# Fitting a nanobody to a PqqD family chaperone

The surface covered by this nanobody combines a largely hydrophobic strand, neighbouring loops, and helices bearing both nonpolar and charged side chains. It belongs to a PqqD family peptide modification chaperone from Clostridiaceae.

Target sequence: MIKDTQYILNPDYELRRLQNQLVLTEKNSANTNSELILLNSTGELIIENLLSKKNFKELLTIVSKAFNIQSDLILDDMNSFINNLLSKNIIIKIEK

Starting nanobody: QVQLQESGGGLVQAGGSLRLSCAASGRTFRRLNFGWFRQAPGKEREFVATIFSGDGKTYYTDSVKGRFTISRDNAKNTVYLQMNSLKPDDTAVYYCAASENRGYFSVNPNEQDYWGQGTQVTVSS

Folding the sequences together gives this model.
């Protein structure tokens, strides 16, 4: 059972509001707008909640409640999303 | 794989309008985030606009906000960029790009999964 892997936003990124929308910027970037990561509604929700550590079940519950969709119906999409963020090093795993 | 083909570029006077089209091949169109980028002579390729899959949220670079509109037609597998109130500074090769990233879109050209060939837009005084 893979229950306790926790995730957090990579500390090299920060969440910022630019012109009434949430974006990610890399802290080490020399450029401003050329290094932005734009977020859709699901991305905003997940990244905001990963400002502190969360496991997959917590994230699944958060998204399920926010969009009023049963967890089972979004499970595959959530797995794909988390894996994509990990592969791009936007979020990282935390081990105890 | 996804192939992207832009069309609709051309020569237009300042204040005019053009609509660019980006035809996408493949059954994955609905899952892709699309963006328009442009490259003026002697400059780096820069982000113009994006439209997300799913919720259809859009973003625009500051210099085109209010003048350009990105849209998508899932039935035609086509993305559009409606460009109004064109200025000479809008002169560039315009590129369609697509990303498989879920929930986010990087404005960095190097992070895009697919590119079109580009279409020239020239705005004269």
């Amino acid at each position: 059972m893979i229950k306790d892997t926790q995730y957090i936003l990579n500390p090299d990124y920060e969440l910022r509001r630019l012109q009434n929308q949430l974006v990610l910027t890399e802290k080490n970037s020399a450029n401003t707008n050329s290094e932005l990561i734009l977020l859709n509604s699901t991305g905003e929700l997940i990244i905001e909640n990963l400002l502190s550590k969360k496991n997959f079940k917590e994230l699944l519950t958060i998204v399920s409640k926010a969009f009023n969709i049963q967890s089972d119906l979004i499970l595959d999409d959530m797995n794909s999303f988390i894996n994509n963020l990990l592969s791009k090093n936007i979020i990282i795993k935390i081990e105890k | 794989q996804v192939q992207l083909q832009e069309s609709g570029g051309g020569l237009v006077q300042a204040g005019g309008s053009l609509r660019l089209s980006c035809a996408a091949s493949g059954r994955t169109f609905r899952r892709l985030n699309f963006g328009w980028f442009r490259q003026a002579p002697g400059k780096e390729r820069e982000f113009v606009a994006t439209i997300f899959s799913g919720d259809g949220k859009t973003y625009y670079t500051d210099s085109v906000k209010g003048r350009f509109t990105i849209s998508r037609d899932n039935a035609k597998n086509t993305v559009y960029l409606q460009m109004n109130s064109l200025k000479p500074d809008d002169t560039a090769v315009y590129y369609c790009a697509a990303s498989e990233n879920r929930g986010y879109f990087s404005v960095n050209p190097n992070e895009q999964d697919y590119w079109g060939q580009g279409t020239q837009v020239t705005v004269s005084s």

All structures and binding outcomes here were computed, not measured. Numbering runs sequentially along each chain and follows no antibody scheme.

At the start, the binder's CDR3 loop paired its backbone with target L36, L38 and N40, while its CDR2 loop covered target L38 to S41 and reached E44. Each trial mutated the best design so far and was compared with it.

## Trial 1: G103S/F105Y

G103S/F105Y, in CDR3, lowered predicted affinity. Both positions kept their backbone hydrogen bonds, and the serine added packing against target F81. However, binder Y59 lost its hold on target L39, and binder F47 left target L38, so the cost may have arisen away from the mutations.

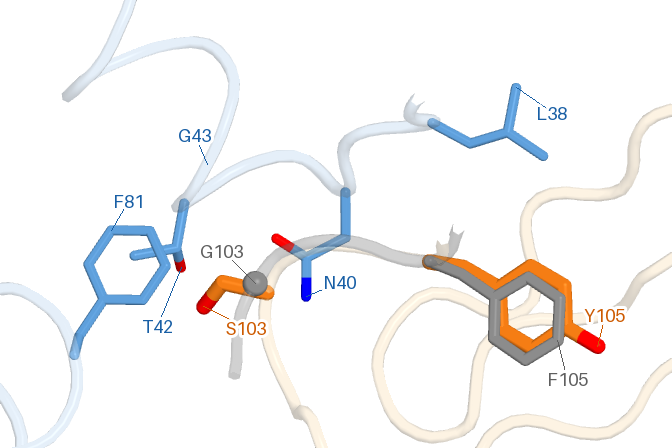
G103S/F105Y near target L38, N40 and F81, with old side chains gray, new ones orange and target residues blue. The close-ups each come from a single predicted structure, whose polar contacts are dashed; the description keeps to bonds found in a majority of the models.

## Trial 2: T50Y/K57L

With T50Y/K57L in CDR2, predicted affinity was much lower. The tyrosine reached target L38, and the leucine still lay against target N40, but it could not replace the lysine's salt bridge to target E44. That loss plausibly outweighed the added packing.

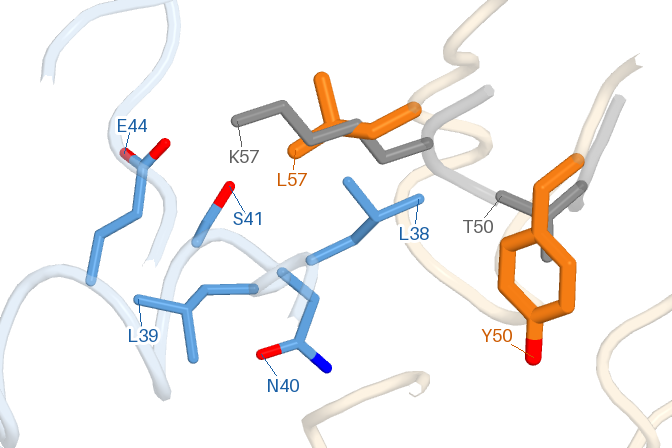
T50Y/K57L beside target L38, N40 and E44.

## Trial 3: S53T/D55K

The CDR2 pair S53T/D55K gave lower predicted affinity. Binder D55 had hydrogen-bonded to target S41, including its backbone, whereas lysine only grazed it. A carboxylate can accept hydrogen bonds that lysine cannot, a likely explanation, although position 53 also lost a faint contact with target N40.

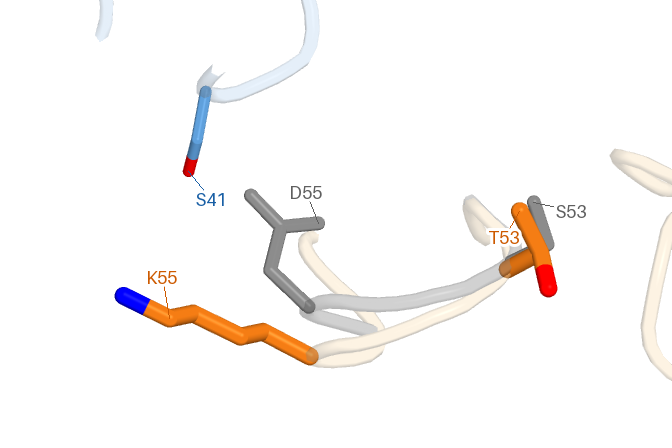
S53T/D55K near target S41, with the old binder overlaid on the new pose.

## Trial 4: Y59R/F105Y

Y59R/F105Y sharply lowered predicted affinity. In CDR2, Y59 had rested against target Q21, L38 and L39 and bonded to the L39 backbone; arginine retained only the L38 contact. Binder Y105 kept its backbone bond to target L38 but did not pack there, leaving the strand less covered.

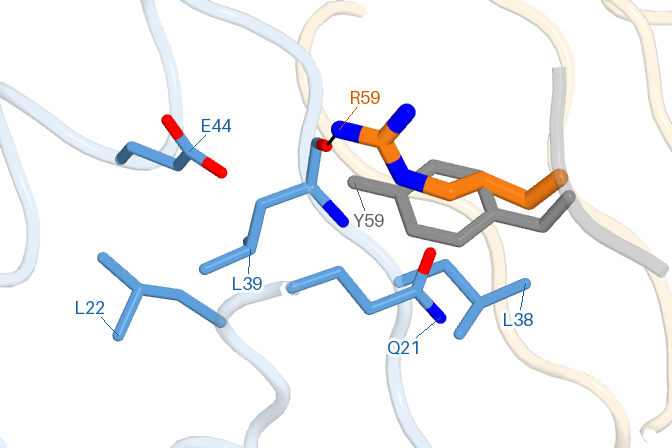
Y59R among target Q21, L38 and L39.

## Trial 5: Y59R/E111Q

Predicted affinity fell with Y59R/E111Q. This time the arginine hydrogen-bonded to target Q21 and the L39 backbone and formed a salt bridge with target E44. CDR3 position 111 only brushed target K88 before and after. The new polar contacts apparently did not make up for the aromatic ring.

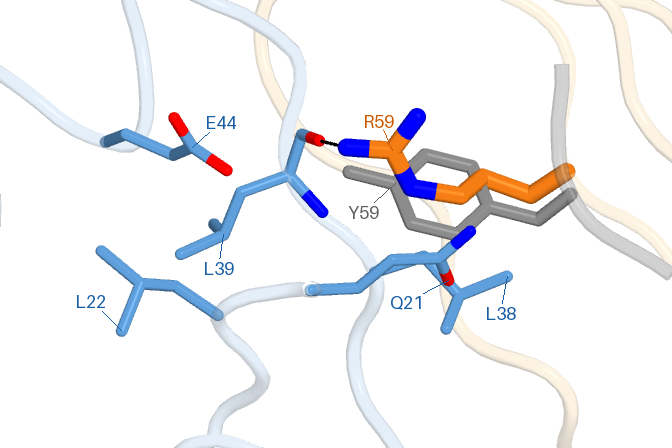
Y59R with target Q21, L39 and E44.

## Trial 6: F52L/K57N

F52L/K57N, both in CDR2, led to lower predicted affinity. Leucine preserved the phenylalanine's contacts with target L38, L39 and N40, but the short, neutral asparagine lost the lysine's contacts with target N40 and E44. As in trial 2, this suggested a role for positive charge at position 57.

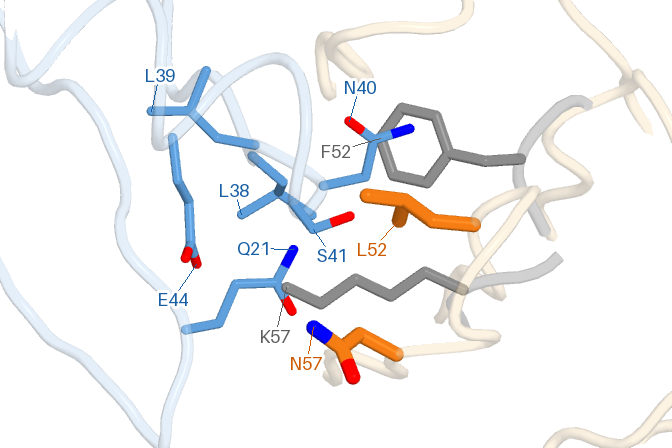
F52L/K57N facing target L38, N40 and E44.

## Trial 7: Y59S/N101Y

For Y59S/N101Y, predicted affinity was lower. Serine bonded to target Q21 but gave up the ring's packing along the strand. In CDR3, N101 had hydrogen-bonded to target N84, which the new tyrosine scarcely reached. Either loss could have mattered.

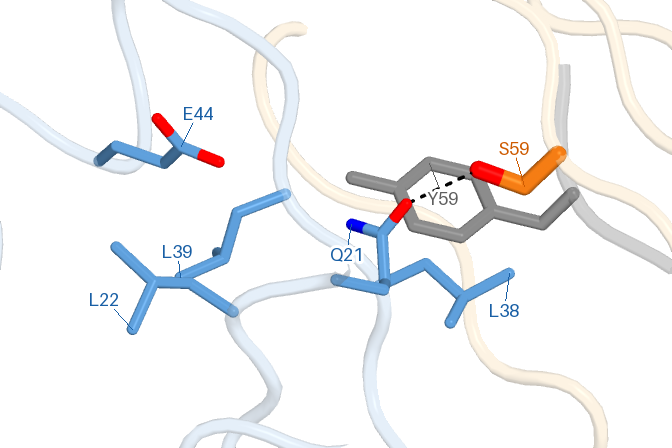
Y59S near target Q21, L38 and L39.

## Trial 8: D55S/Y59L

D55S/Y59L brought a large drop in predicted affinity. Serine made no lasting contact, abandoning the aspartate's bonds to target S41, and leucine lay against target Q19 instead of Q21, L38 and L39. CDR2 thus lost polar and nonpolar contacts together.

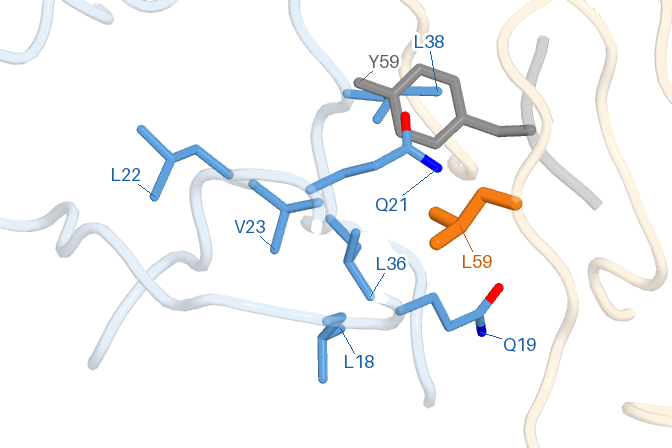
Y59L with target Q19, Q21 and L38.

## Trial 9: K57R/R102P

K57R/R102P raised predicted affinity, and both mutations were carried forward. Binder R57 kept the salt bridge to target E44 and added a hydrogen bond to the target L39 backbone, as arginine's broad guanidinium group allows. In CDR3, proline gave up a salt bridge to target D77 but stayed against F81, and its backbone bond moved from target N84 to N40. Proline may also have stiffened the loop, though neither mutation was tested alone.

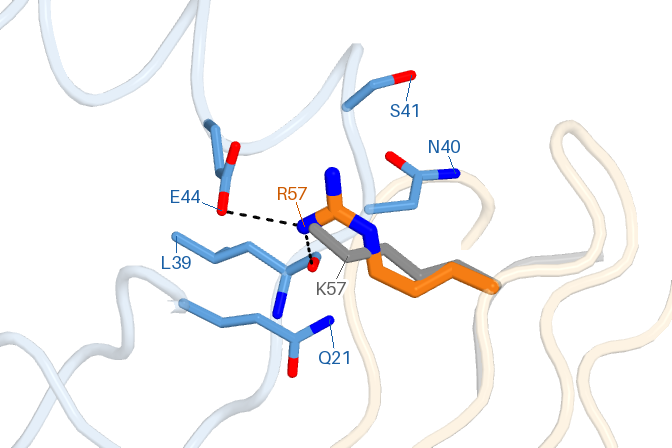
K57R beside target L39, N40 and E44.

## Trial 10: F52D/N108Q

Predicted affinity declined with F52D/N108Q. Aspartate hydrogen-bonded to target N40 but lost the ring's packing against L38 and L39. The CDR3 glutamine gained a bond to the backbone of target S34, probably too little to offset replacing a hydrophobic group with a charge beside those leucines.

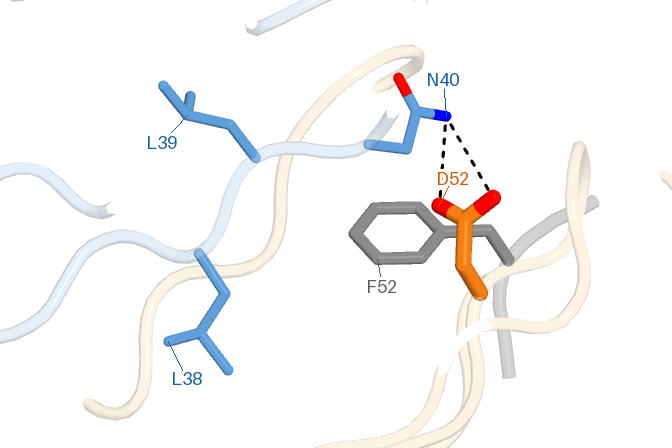
F52D next to target L38, L39 and N40.

## Trial 11: F52W/Y59V

F52W/Y59V left predicted affinity much lower. The original rings had both covered target L38, and the mutations enlarged one and removed the other. The mutant could not be placed reliably on the target, so no new contacts were available to explain the result.

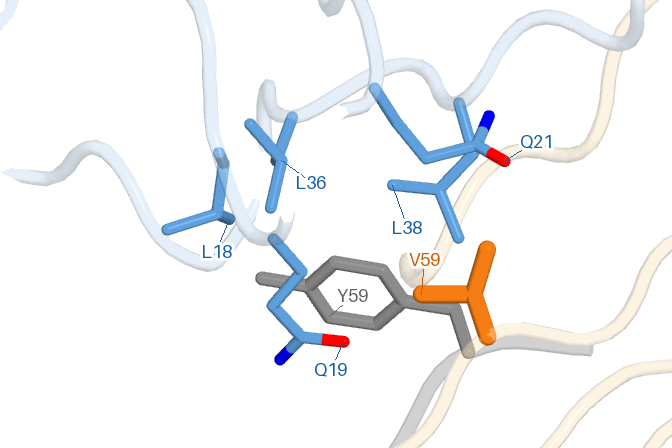
Y59V shown with target Q21, L36 and L38.

## Trial 12: E100N/N101K

With E100N/N101K in CDR3, predicted affinity was higher, making this the best design so far. Position 100 had no stable contact in either form, and the lysine lay against target N84 where asparagine had hydrogen-bonded. Binder P102 shifted from target F81 to D77 and S80, while binder Y104 gained target K88 but lost I90 and a bond to N84. The loop may have settled better against the helix, but these exchanges gave no clear cause.

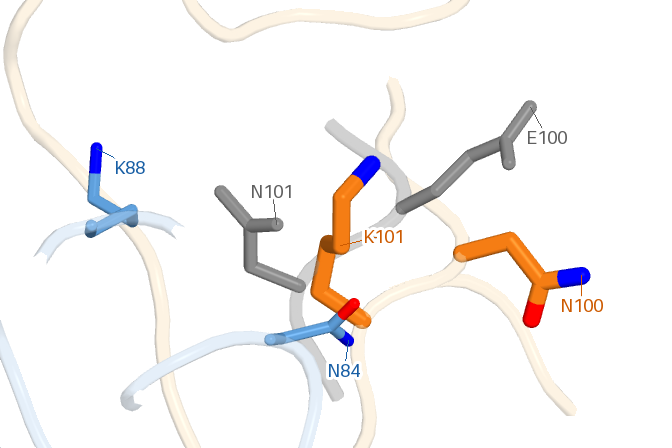
E100N/N101K near target N84 and K88.

## Trial 13: K101H/Y104I

K101H/Y104I reduced predicted affinity. Histidine added a hydrogen bond to target N84 and packing against K88. Isoleucine kept target I37 and L85 and gained L39, but lost the tyrosine's reach to F81, N84 and K88. The smaller side chain seemed less able to span strand and helix.

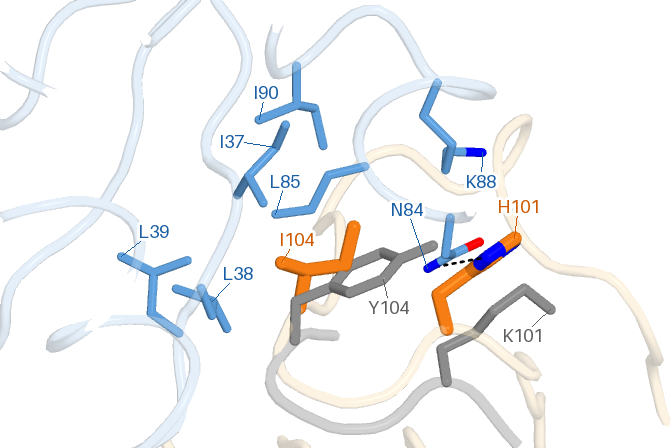
K101H/Y104I among target I37, N84, L85 and K88.

## Trial 14: G54A/V107T

Predicted affinity rose with G54A/V107T, and both mutations were kept. In CDR3, threonine, similar in shape to valine, preserved the backbone pairing with target L36 and the packing against L36 and L38. Its hydroxyl added a bond to the L36 backbone, and binder S106 and N108 engaged target E35. The CDR2 alanine only skimmed target N40, so threonine was the likelier contributor, though it was not isolated.

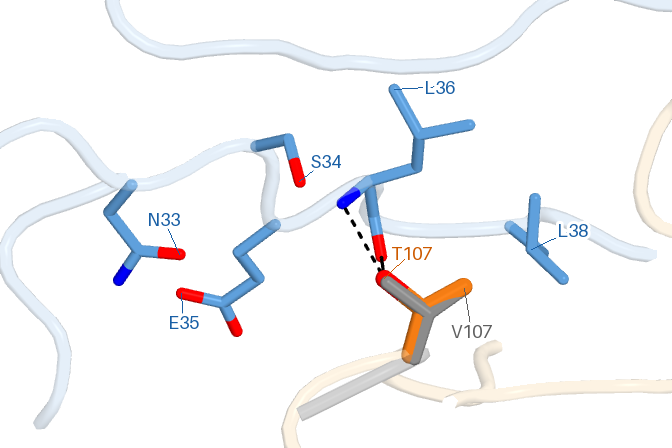
V107T alongside target E35, L36 and L38.

## Trial 15: K101S/T107K

After K101S/T107K, predicted affinity was far lower. Serine hardly reached target N84, against which the lysine had packed. Binder K107 retained the backbone pairing and packing but lacked threonine's extra bond to target L36. A salt bridge between CDR1 residue R31 and target D77 also disappeared, so the losses may have added up.

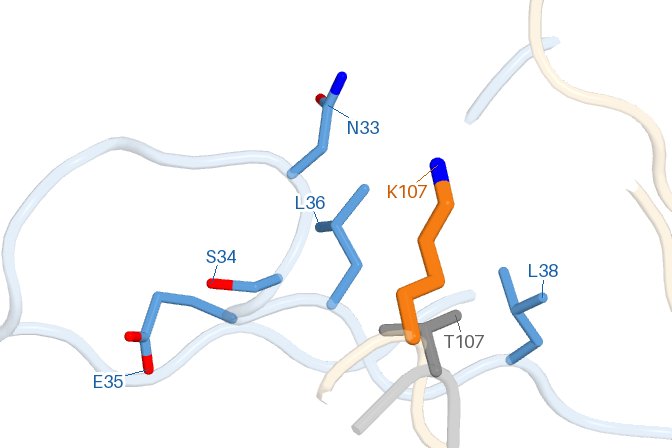
T107K alongside target L36 and L38.

## Trial 16: K101L/P102K

K101L/P102K produced much lower predicted affinity. Leucine still touched target N84, while the new lysine exchanged proline's packing against target D77 and S80 for a salt bridge to D77. Proline's shape, or the charge at position 101, may have been worth more than that ion pair.

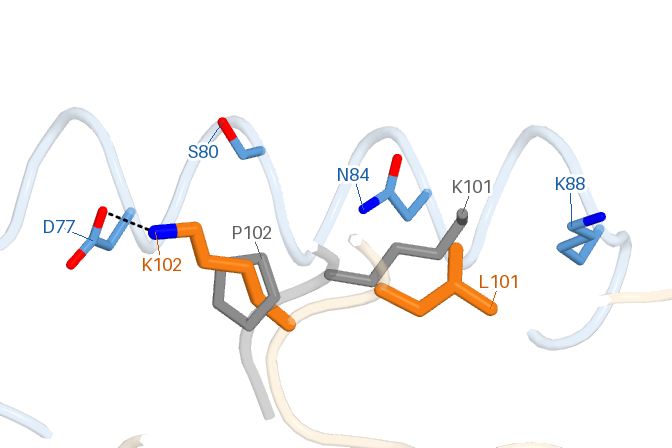
K101L/P102K facing target D77, S80 and N84.

## Trial 17: R30S/Y104F

Predicted affinity fell steeply with R30S/Y104F. Position 30, in CDR1, had no persistent contact before or after. Phenylalanine retained most of the tyrosine's packing, trading target F81 for I90. The contacts did not explain so large a fall; the missing hydroxyl or an indirect effect of losing the arginine could have contributed.

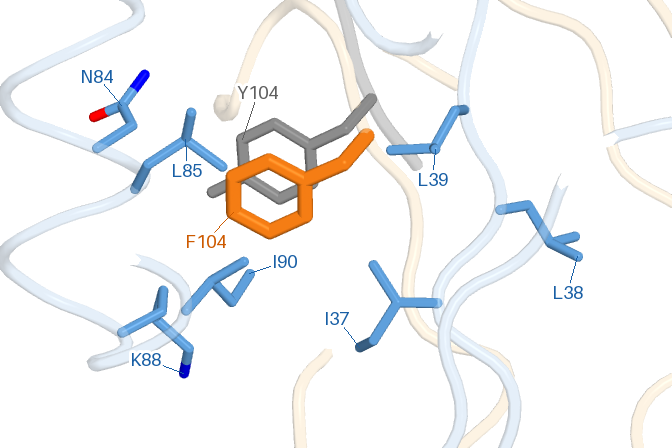
Y104F among target I37, N84, L85 and I90.

## Trial 18: D55Y/S106R

D55Y/S106R made predicted affinity much lower. The CDR3 arginine replaced a hydrogen bond to target E35 with a salt bridge and packed against E35 and I37. The tyrosine, however, lost the aspartate's contacts with target N40 and S41. Together with trials 3 and 8, this pointed to binder D55 as an anchor.

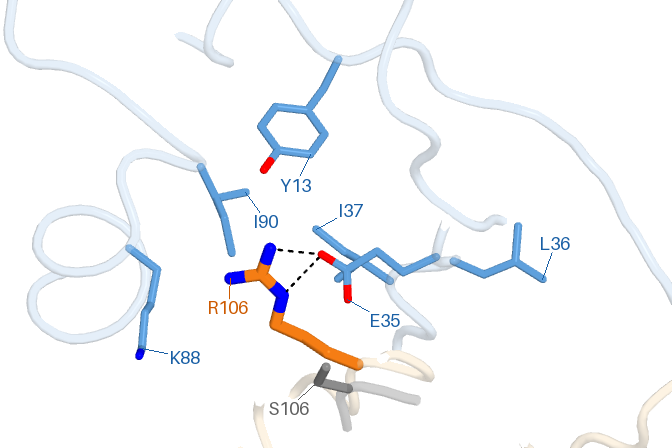
S106R beside target E35 and I37.

## Trial 19: Y59H/F105L

Y59H/F105L resulted in lower predicted affinity. Binder Y59 had by now spread across target L18, Q19, Q21, L36 and L38, whereas histidine reached only Q19 and L38. Binder L105 kept the backbone bond to target L38 without packing against it. Both smaller side chains probably covered this surface less well.

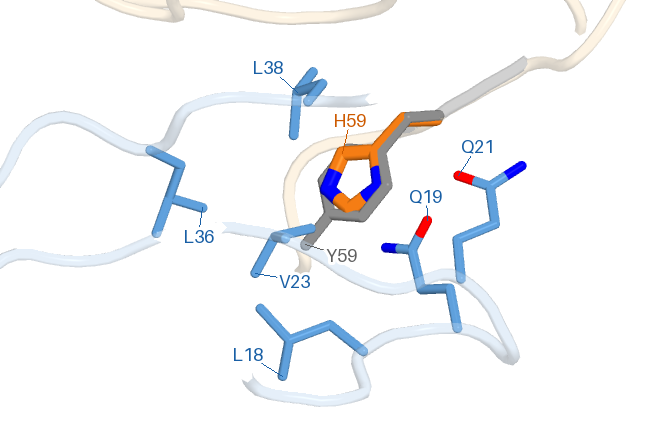
Y59H with target L18, Q19, Q21, L36 and L38.

## The final design

The best design overall came from trial 14 and carried G54A/K57R/E100N/N101K/R102P/V107T. Its predicted affinity was much higher than that of the starting nanobody, and its interface was modelled with confidence.

Final sequence: QVQLQESGGGLVQAGGSLRLSCAASGRTFRRLNFGWFRQAPGKEREFVATIFSADGRTYYTDSVKGRFTISRDNAKNTVYLQMNSLKPDDTAVYYCAASNKPGYFSTNPNEQDYWGQGTQVTVSS

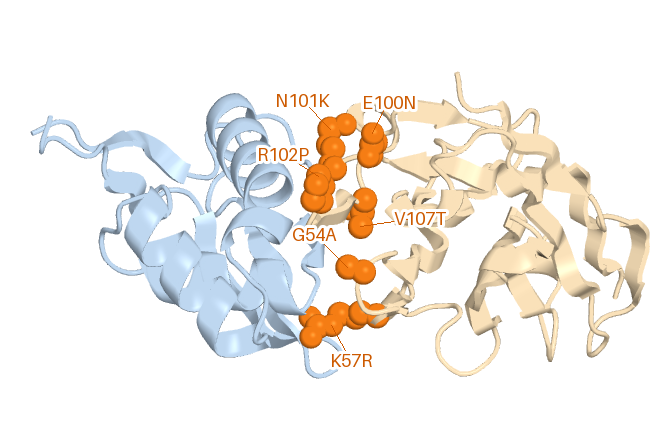
The whole final complex, with the target pale blue, the binder pale orange and side chains that differ from the start as orange spheres.

## What this target wants from a binder

The predictions favored a CDR3 whose backbone, at positions 103, 105 and 107, paired with target N40, L38 and L36, with aromatic binder residues F52, Y59 and F105 gathered around target L38. Threonine suited position 107, combining packing with a hydrogen bond. Against the helix running through target D77 to K88, the preferred binder residues were a long K101, a rigid P102 and a tyrosine at 104 that also reached the strand. In CDR2, the predictions favored aspartate at 55 to accept hydrogen bonds from target S41, and arginine at 57 to engage target E44 and the L39 backbone.

Because mutations came in pairs, these preferences remain inferences. The changes to avoid, judged by predicted affinity, were replacing the interface aromatics, D55 or P102, and removing the charge at 57. New salt bridges from positions 59, 102 or 106 did not rescue designs that gave up established packing or hydrogen bonds.